# Antibody Recognition of a Bacterial Antitoxin

## The starting interface

The starting design was an antibody Fv of 237 residues, placed against an antitoxin from Pseudomonadota. Numbering runs sequentially along each chain shown and follows no antibody convention.

Target, possibly one domain of the full protein: MTKKKLLEDIKKNPARIYRAPADVLRDRRFGDAERLEILKSWRGGGDAPGLDALIAEVEQRFAANGHAAE

Starting design: VH: QVQLVQSGAEVKKPGASVKVSCRASGYTFTKYFISWVRQAPGQGLEWMGWIFPGLGITDYSQKLQGRVTMTTDTSTNTVYMELRTLQSDDTAVYYCARTLYYGDEDEDDDRDWVWGQGTTVTVSS VL: DVVMTQSPLSLPVTLGQPASISCRSSQSLDPTYNFYDLNWFQQGPGQSPRRLIYKVSNRDSGVPDRFSGSGSGTDFTLKISRVEAEDVGVYYCMQEKQSLFTFGGGTKVEIK

Co-folded model of the target and the binder:
């Protein structure tokens, strides 16, 4: 399975793969861009504990590495 | 140089609590997970849980859920592990370990675990 | 929960000879949708543990190339091609699956 296809499958229902949103940070198959996609898809499907704070942390990391700020 | 320095040995009675500190230096404290692992005398390693200090998010082993609390003080780069309702089989060396870097996938990073020196906790009647 | 079983429990070896340590998981480590990591740790007498191997076969920084890891599914192996005196200690496998860590029971390597 390609990384892109895996990412899209995960985004359909992240809670099937991860026990909690913080586990997305521990998945070393993905970088911050993909982690943001997963976490934002998770938020769009319903809230989970700590999700907003986690998204903010990853966005801050992403911006600090020279990526465009949102 | 990355270092984790733990508080000194503790002797406790059954039913008491213990709080072990782990002070980190040499890296960005809020960007790494820290795990606690214990080792009873003559026995193997047992994972207790982890904390992500950047957000204070924790996860504990099922065995210890309800008895353990991990906290952080980001002003001093310190993690605390508190184990309550101690019994004799909680006698062990308690280690903190920096386990994962929170970062981009393309960083060939220091996925190396860095361990504290250990803290001996003795629980005796 | 996953159980990690190591064999042998004690491994006396002659200096300069190879050593092989086995680790078996009670559940297959399927990477399709679950992330996981299979690690090997070394603990010398009176010392904190040190990671040797991650992701089954990758050596950590500073780990000599006489250490190698292999395996898949439920069966994993750590090999030391030529045991040196500094290799004395207890070796643990550890599985990470979905943020849960499980150590094996350990294998004590000693020079006979």
């Amino acid at each position: 399975m390609t990384k892109k296809k895996l990412l899209e499958d995960i985004k359909k229902n992240p809670a099937r793969i991860y026990r909690a949103p913080a586990d997305v940070l521990r998945d070393r198959r993905f970088g911050d861009a993909e982690r943001l996609e997963i976490l934002k898809s998770w938020r769009g499907g319903g809230d989970a504990p700590g999700l907003d704070a986690l998204i903010a942390e990853v966005e801050q990391r992403f911006a600090a590495n020279g990526h465009a700020a949102e | 140089q990355v270092q984790l320095v733990q508080s000194g040995a503790e002797v406790k009675k059954p039913g008491a609590s213990v709080k072990v500190s782990c002070r980190a230096s040499g890296y960005t404290f809020t960007k790494y997970f820290i795990s606690w692992v214990r080792q009873a005398p003559g026995q193997g390693l047992e994972w207790m849980g982890w904390i992500f200090p950047g957000l204070g998010i924790t996860d504990y082993s099922q065995k210890l859920q309800g008895r353990v609390t991990m906290t952080t003080d980001t002003s001093t780069n310190t993690v605390y592990m508190e184990l309550r309702t101690l019994q004799s089989d909680d006698t062990a060396v308690y280690y903190c370990a920096r386990t994962l870097y929170y970062g981009d996938e393309d960083e060939d990073d220091d996925r190396d675990w860095v361990w504290g020196q250990g803290t001996t906790v003795t629980v005796s009647s | 929960d996953v159980v990690m079983t190591q064999s042998p429990l004690s491994l006396p070896v002659t200096l300069g000879q190879p050593a092989s340590i086995s680790c078996r998981s009670s559940q297959s480590l399927d990477p399709t949708y679950n992330f996981y990591d299979l690690n090997w740790f070394q603990q010398g007498p009176g010392q904190s543990p040190r990671r040797l191997i991650y992701k089954v076969s990758n050596r950590d920084s500073g780990v000599p190339d006489r250490f190698s890891g292999s395996g898949s599914g439920t069966d994993f192996t750590l090999k030391i091609s030529r045991v040196e005196a500094e290799d004395v200690g207890v070796y643990y496998c550890m599985q990470e699956k979905q943020s849960l860590f499980t150590f094996g029971g350990g294998t004590k390597v000693e020079i006979k």

The Fv sat over an arginine-rich surface of helices and loops. Light-chain E96 paired with target R26, light-chain D37 with target R28, and heavy-chain D59 with target R19. Light-chain Y33 lay against the target's N-terminal region, while heavy-chain L55 and Y102 reached the helix bearing target E57 and R61.

All structures and outcomes described here were predicted by computation, and none has been checked by experiment. Each variant was compared with the parent sequence, meaning the best design up to that point.

## The aromatic residues of CDR-L1

The first variant, light-chain F35Y, scored level with the parent sequence and was not kept. The phenylalanine had rested against target Y18, R26 and D27, whereas the tyrosine lay against D27 and R29. Its added hydroxyl found no hydrogen-bonding partner, so the edit appeared to exchange one packing arrangement for a comparable one.

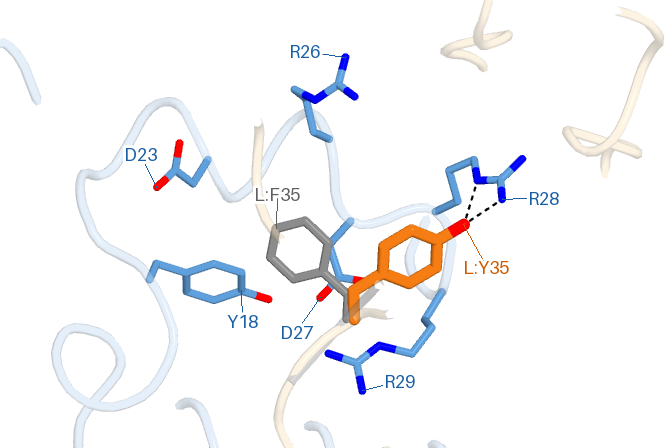
Light-chain F35Y near target Y18, R26, D27 and R29, with the old side chain in gray, the new one in orange and target residues in blue. Each close-up shows one of several predicted models, with close polar atoms joined by dashes; a bond that most other predictions lack is treated as absent in the text.

Light-chain Y33W and F35W together also left the expected affinity about the same. Light-chain Y33 had covered target M1, L6, D9 and I17 and hydrogen-bonded to D9, but the tryptophan kept only I17. The tryptophan at position 35 left the old partners for target R29. The contacts do not explain why these losses cost so little, and the parent sequence stayed.

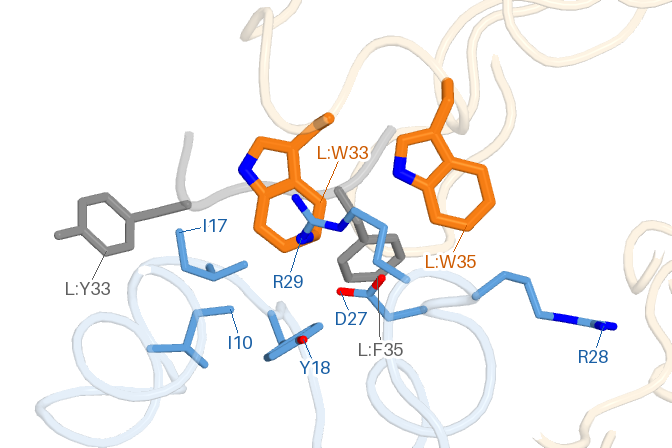
Light-chain Y33W and F35W near target I17, Y18, D27 and R29, with the old binder superimposed on the new pose.

## CDR-H2 and the other contact loops

Heavy-chain L55N was expected to reduce affinity. The CDR-H2 leucine had sat against target A53, L54 and E57, a helical patch offering nonpolar side chains and the hydrocarbon stem of a glutamate. The variant could not be placed reliably on the target. Asparagine resembles leucine in size, but its amide is costly to remove from water, which probably made it a poor match here.

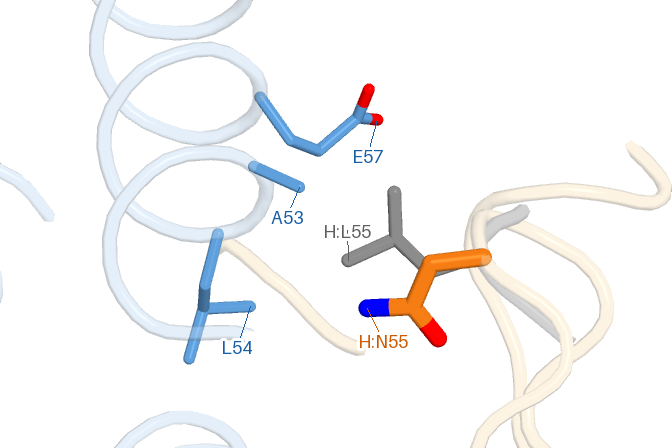
Heavy-chain L55N beside target A53, L54 and E57, with the variant superimposed on the earlier design's pose.

With heavy-chain F52Y and Y101D, the design was expected to be a stronger binder, and it became the parent sequence. Heavy-chain F52 had only grazed target L25; the tyrosine settled against L25 and E57 and used its hydroxyl to hydrogen-bond to E57. In CDR-H3, the aspartate gave up the packing and hydrogen bond that Y101 had made with target R61 and found no stable partner.

Elsewhere, light-chain E96 gained a salt bridge to target R28, light-chain F35 reached target R29, and heavy-chain D104 no longer sat close to the similarly charged target D32. Better packing and charge pairing offered a plausible explanation, although neither edit was tested alone.

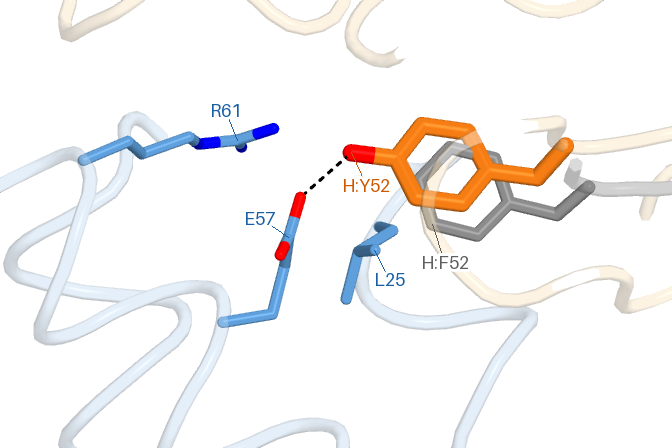
Heavy-chain F52Y beside target L25, E57 and R61.

A variant combining heavy-chain F33Y with light-chain F35W scored below the parent sequence. In CDR-H1, the tyrosine kept the phenylalanine's contact with target R26 but lost L25. The light-chain tryptophan shifted from target R28 and R29 to Y18, D27 and R29. Despite some gains elsewhere, heavy-chain Y52 also lost target L25, and light-chain Y33 lost target M1 and L6. Poorer coverage of these nonpolar residues may have been the cost, but it could not be assigned to either edit.

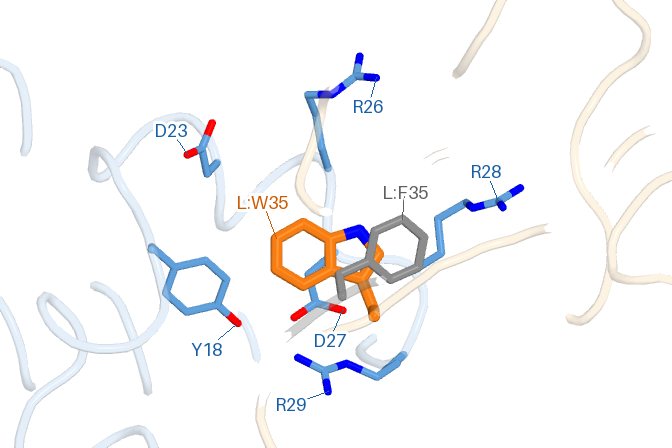
Light-chain F35W among target Y18, D27, R28 and R29.

Light-chain N34G was expected to give a weaker binder. Both asparagine and glycine only brushed target I17 and R29, so direct contacts did not account for the result. Light-chain S99 gained packing against target R26, while light-chain F35 lost R28. Glycine permits more backbone conformations than other residues, and it may have loosened the stretch of CDR-L1 between the flanking aromatic rings.

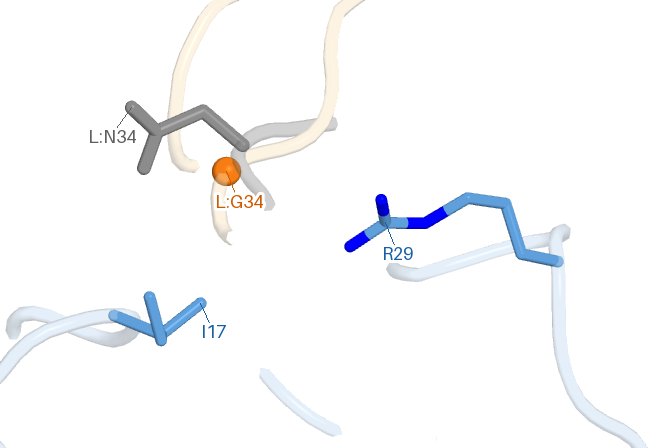
Light-chain N34G near target I17 and R29.

## CDR-H3 and the helix bearing target R61

The pair of heavy-chain edits Y102S and G103D scored below the parent sequence. By this stage heavy-chain Y102 lay against target L25, E57 and R61, hydrogen-bonding to E57 and R61. Serine kept L25 and made hydrogen bonds to R61 and, through its backbone, R35, but it lost E57 and the packing on R61. The aspartate made only glancing contacts, without the glycine's backbone hydrogen bond to target R35. Heavy-chain D104 also returned to target D32, gaining a hydrogen bond but bringing like charges together. The new polar contacts apparently did not offset the losses.

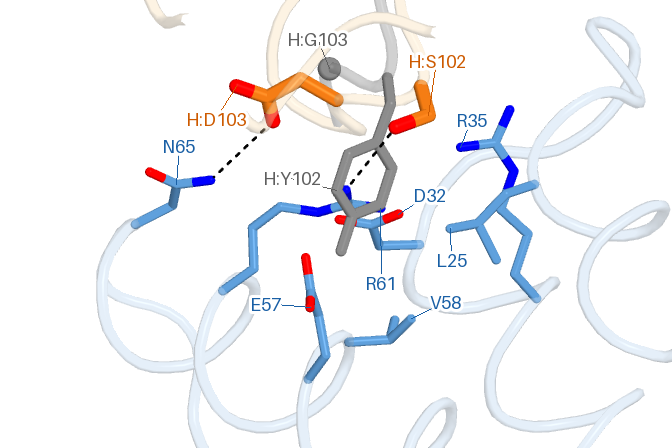
Heavy-chain Y102S and G103D near target L25, D32, R35, E57 and R61.

Heavy-chain Y102V with light-chain P31I was expected to reduce affinity. Valine still packed against target L25 and R61 and made backbone hydrogen bonds to R35 and R61, but it did not reach E57. Isoleucine, like the proline before it, scarcely met target R29, and light-chain F35 moved from target R28 and R29 to Y18 and D23. Both replacements of heavy-chain Y102 thus suggested value in the tyrosine's reach and hydroxyl, though each came with another edit.

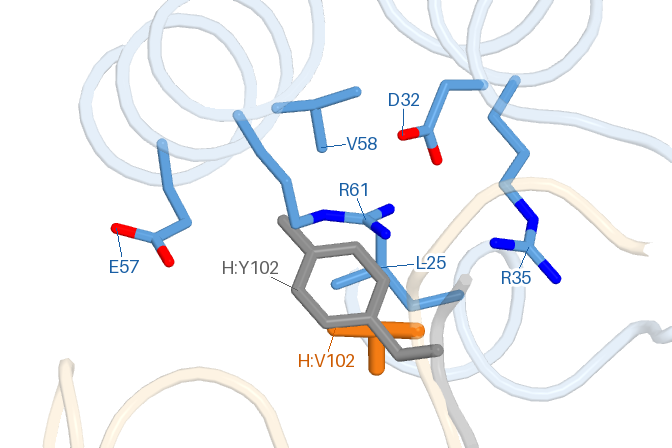
Heavy-chain Y102V near target L25, R35, E57 and R61.

## The light-chain loops

For light-chain Q98N and S99K, the expected affinity fell sharply. In CDR-L3, Q98 had hydrogen-bonded to the backbone of target I17 and, through its own backbone, to R19, while S99 had hydrogen-bonded to target D23. No dependable binding geometry emerged for the variant. The shorter asparagine may have fallen short of its partner, and lysine may have brought unwelcome bulk and positive charge near target R19 and R26.

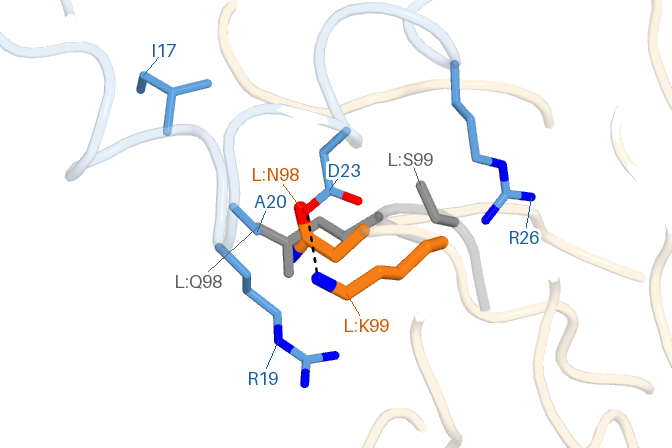
Light-chain Q98N and S99K near target I17, R19, D23 and R26.

The variant carrying light-chain E96D and L100W scored below the parent sequence. Glutamate had formed salt bridges with both target R26 and R28, whereas aspartate, shorter by a methylene group, held only R26. Tryptophan lay against target R19 just as leucine had. CDR-L1 contacts shifted too, with light-chain F35 also losing target R28. The reduced reach of the acid was a plausible cause, although the tryptophan could have contributed.

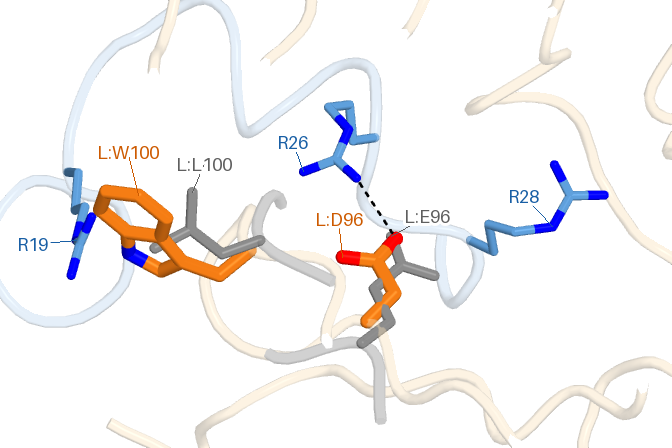
Light-chain E96D and L100W beside target R19, R26 and R28.

Light-chain Y33H made the design a weaker binder in the prediction. Tyrosine had covered target M1, L6, D9 and I17, with a hydrogen bond to D9 and another from its backbone to R29. Histidine was left with only marginal contacts. Since tryptophan had been tolerated here in a paired edit, the smaller, more polar ring probably offered too little hydrophobic surface.

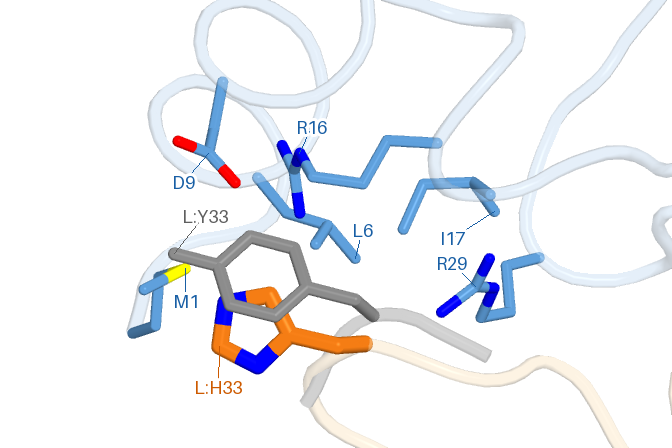
Light-chain Y33H near target M1, L6, D9, I17 and R29.

## The heavy-chain loops around target R26 and E57

Heavy-chain Y52V and G103D produced a variant that scored far below the parent sequence. Its placement on the target was too uncertain to assign new contacts. Valine lacked the ring and hydroxyl with which heavy-chain Y52 had engaged target L25 and E57. The aspartate replaced a glycine whose backbone had bonded to target R35, and it added negative charge near target D32 and E34. Either edit could have done harm, and G103D had now appeared only in lower-scoring pairs.

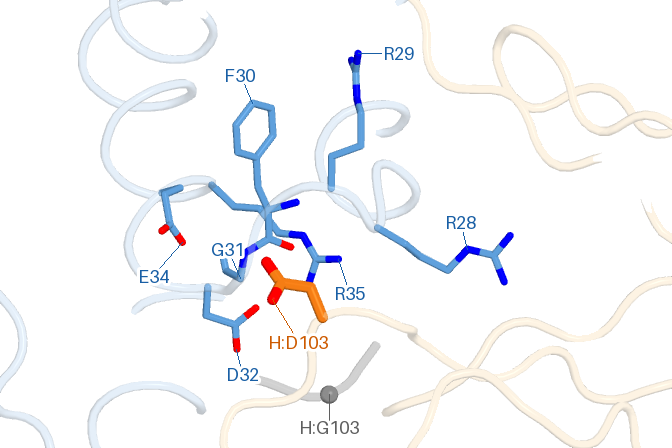
Heavy-chain G103D near target R28, D32, E34 and R35, with the variant superimposed on the earlier design's pose.

Heavy-chain T99Q and G103P were together expected to enhance affinity, and both were carried forward. Threonine had made no lasting contact, but the longer glutamine reached target R26 and hydrogen-bonded to it. Proline traded the glycine's backbone hydrogen bond to target R35 for packing against R28. Heavy-chain Y52 also gained a hydrogen bond to target R61. Proline restricts the backbone and may have steadied CDR-H3, though its contribution could not be separated from the glutamine's.

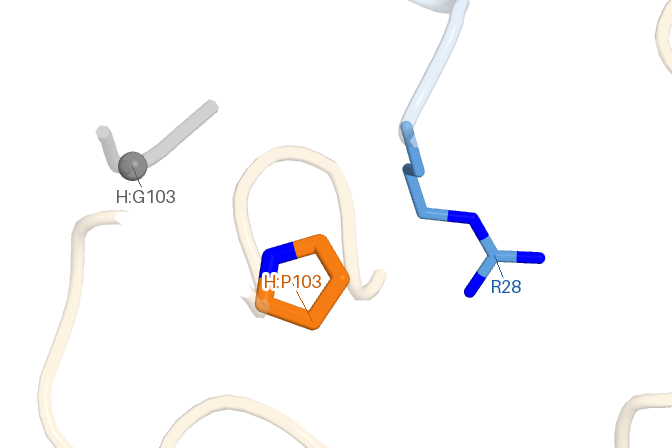
Heavy-chain G103P beside target R28, with the old binder superimposed on the new pose.

Heavy-chain G54A scored above the parent sequence and replaced it. Glycine had no consistent contact with the target, whereas the alanine's methyl group rested against target E57. Because this edit came alone, the gain could be credited to it. The methyl probably filled a small gap between heavy-chain Y52, L55 and the target helix.

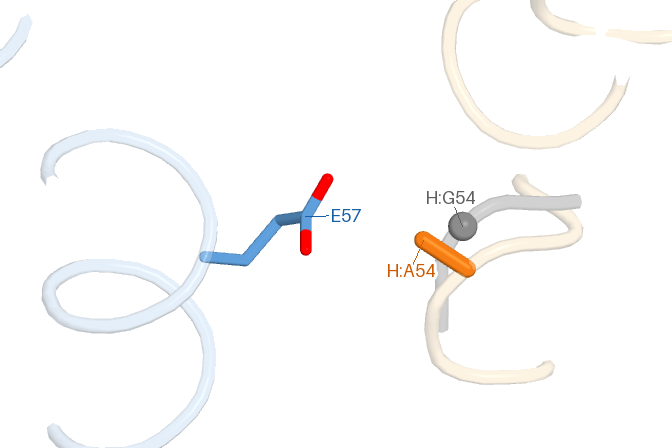
Heavy-chain G54A beside target E57.

The variant with heavy-chain F33D and A54P was expected to be a much weaker binder. Aspartate formed a salt bridge to target R26 but surrendered the ring's packing against L25 and R26. Proline touched target E57 as alanine had. Heavy-chain D101, which by now paired with target R26, switched its salt bridge to R35, and heavy-chain Y102 lost its hydrogen bond to target R61. The new acid may simply have displaced an existing partner of R26 while uncovering L25; the proline may also have strained CDR-H2.

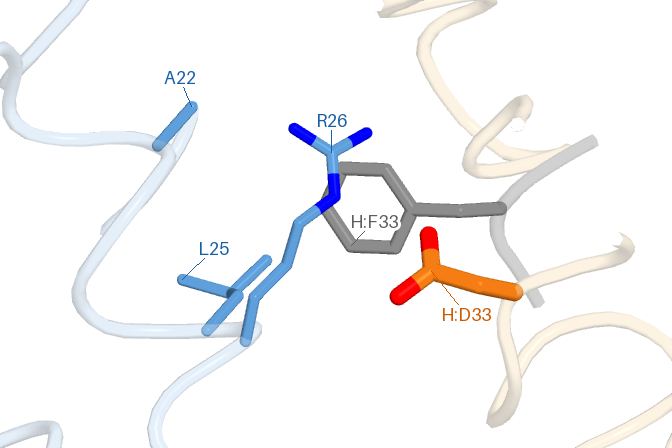
Heavy-chain F33D near target A22, L25 and R26.

## CDR-L1 and the target's N-terminal region

Light-chain Y33L and N34S left the expected affinity essentially unchanged and were not adopted. Leucine preserved the packing against target M1, L6 and I17 and the backbone hydrogen bond to R29, losing only D9. Serine, like asparagine, just skimmed target I17 and R29, and heavy-chain Y102 lost its packing on target R61. Taken with the tryptophan and histidine variants, this suggested that hydrophobic character mattered more than aromaticity at light-chain position 33.

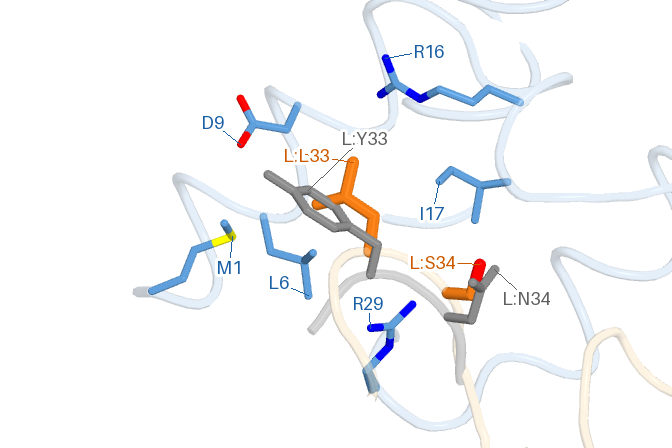
Light-chain Y33L and N34S near target M1, L6, D9, I17 and R29.

## What the target wants from a binder

The best design carried heavy-chain F52Y, G54A, T99Q, Y101D and G103P, with the light chain unchanged. It scored far above the starting design, and its interface was predicted with moderate confidence.

Final design: VH: QVQLVQSGAEVKKPGASVKVSCRASGYTFTKYFISWVRQAPGQGLEWMGWIYPALGITDYSQKLQGRVTMTTDTSTNTVYMELRTLQSDDTAVYYCARQLDYPDEDEDDDRDWVWGQGTTVTVSS VL: DVVMTQSPLSLPVTLGQPASISCRSSQSLDPTYNFYDLNWFQQGPGQSPRRLIYKVSNRDSGVPDRFSGSGSGTDFTLKISRVEAEDVGVYYCMQEKQSLFTFGGGTKVEIK

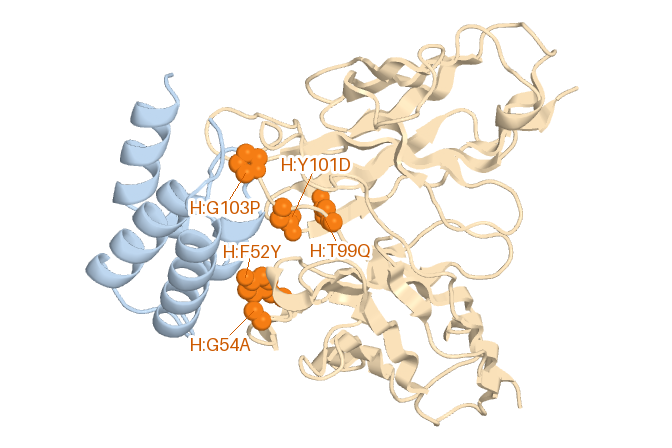
The whole final complex, with the target in pale blue, the binder in pale orange and side chains differing from the start as orange spheres.

The predictions favored acidic and hydrogen-bonding side chains long enough to reach the target's arginines. Light-chain E96 and heavy-chain D101 each paired with both target R26 and R28, supported by heavy-chain Q99 at R26 and light-chain D37 at R28. Heavy-chain P103 packed against target R28, F30 and G31. Heavy-chain D59 paired with target R19, and the uncharged light-chain Q98 and S99 bonded to the target's I17 backbone and D23.

Around this polar center, the predictions favored close nonpolar packing: heavy-chain F33 over target L25 and R26, a small alanine and a leucine at heavy-chain 54 and 55, and a sizeable hydrophobic residue at light-chain 33. Tyrosines at heavy-chain 52 and 102 combined packing with hydrogen bonds to the helix bearing target E57 and R61, while light-chain 35 accepted either phenylalanine or tyrosine.

Single edits argued against asparagine at heavy-chain 55, histidine at light-chain 33 and glycine at light-chain 34. With less certainty, paired edits argued against shrinking the heavy-chain tyrosines, shortening light-chain E96 or Q98, placing lysine at light-chain 99, or adding aspartate at heavy-chain 33 or 103. Even on this arginine-rich surface, the predictions did not favor adding acids indiscriminately.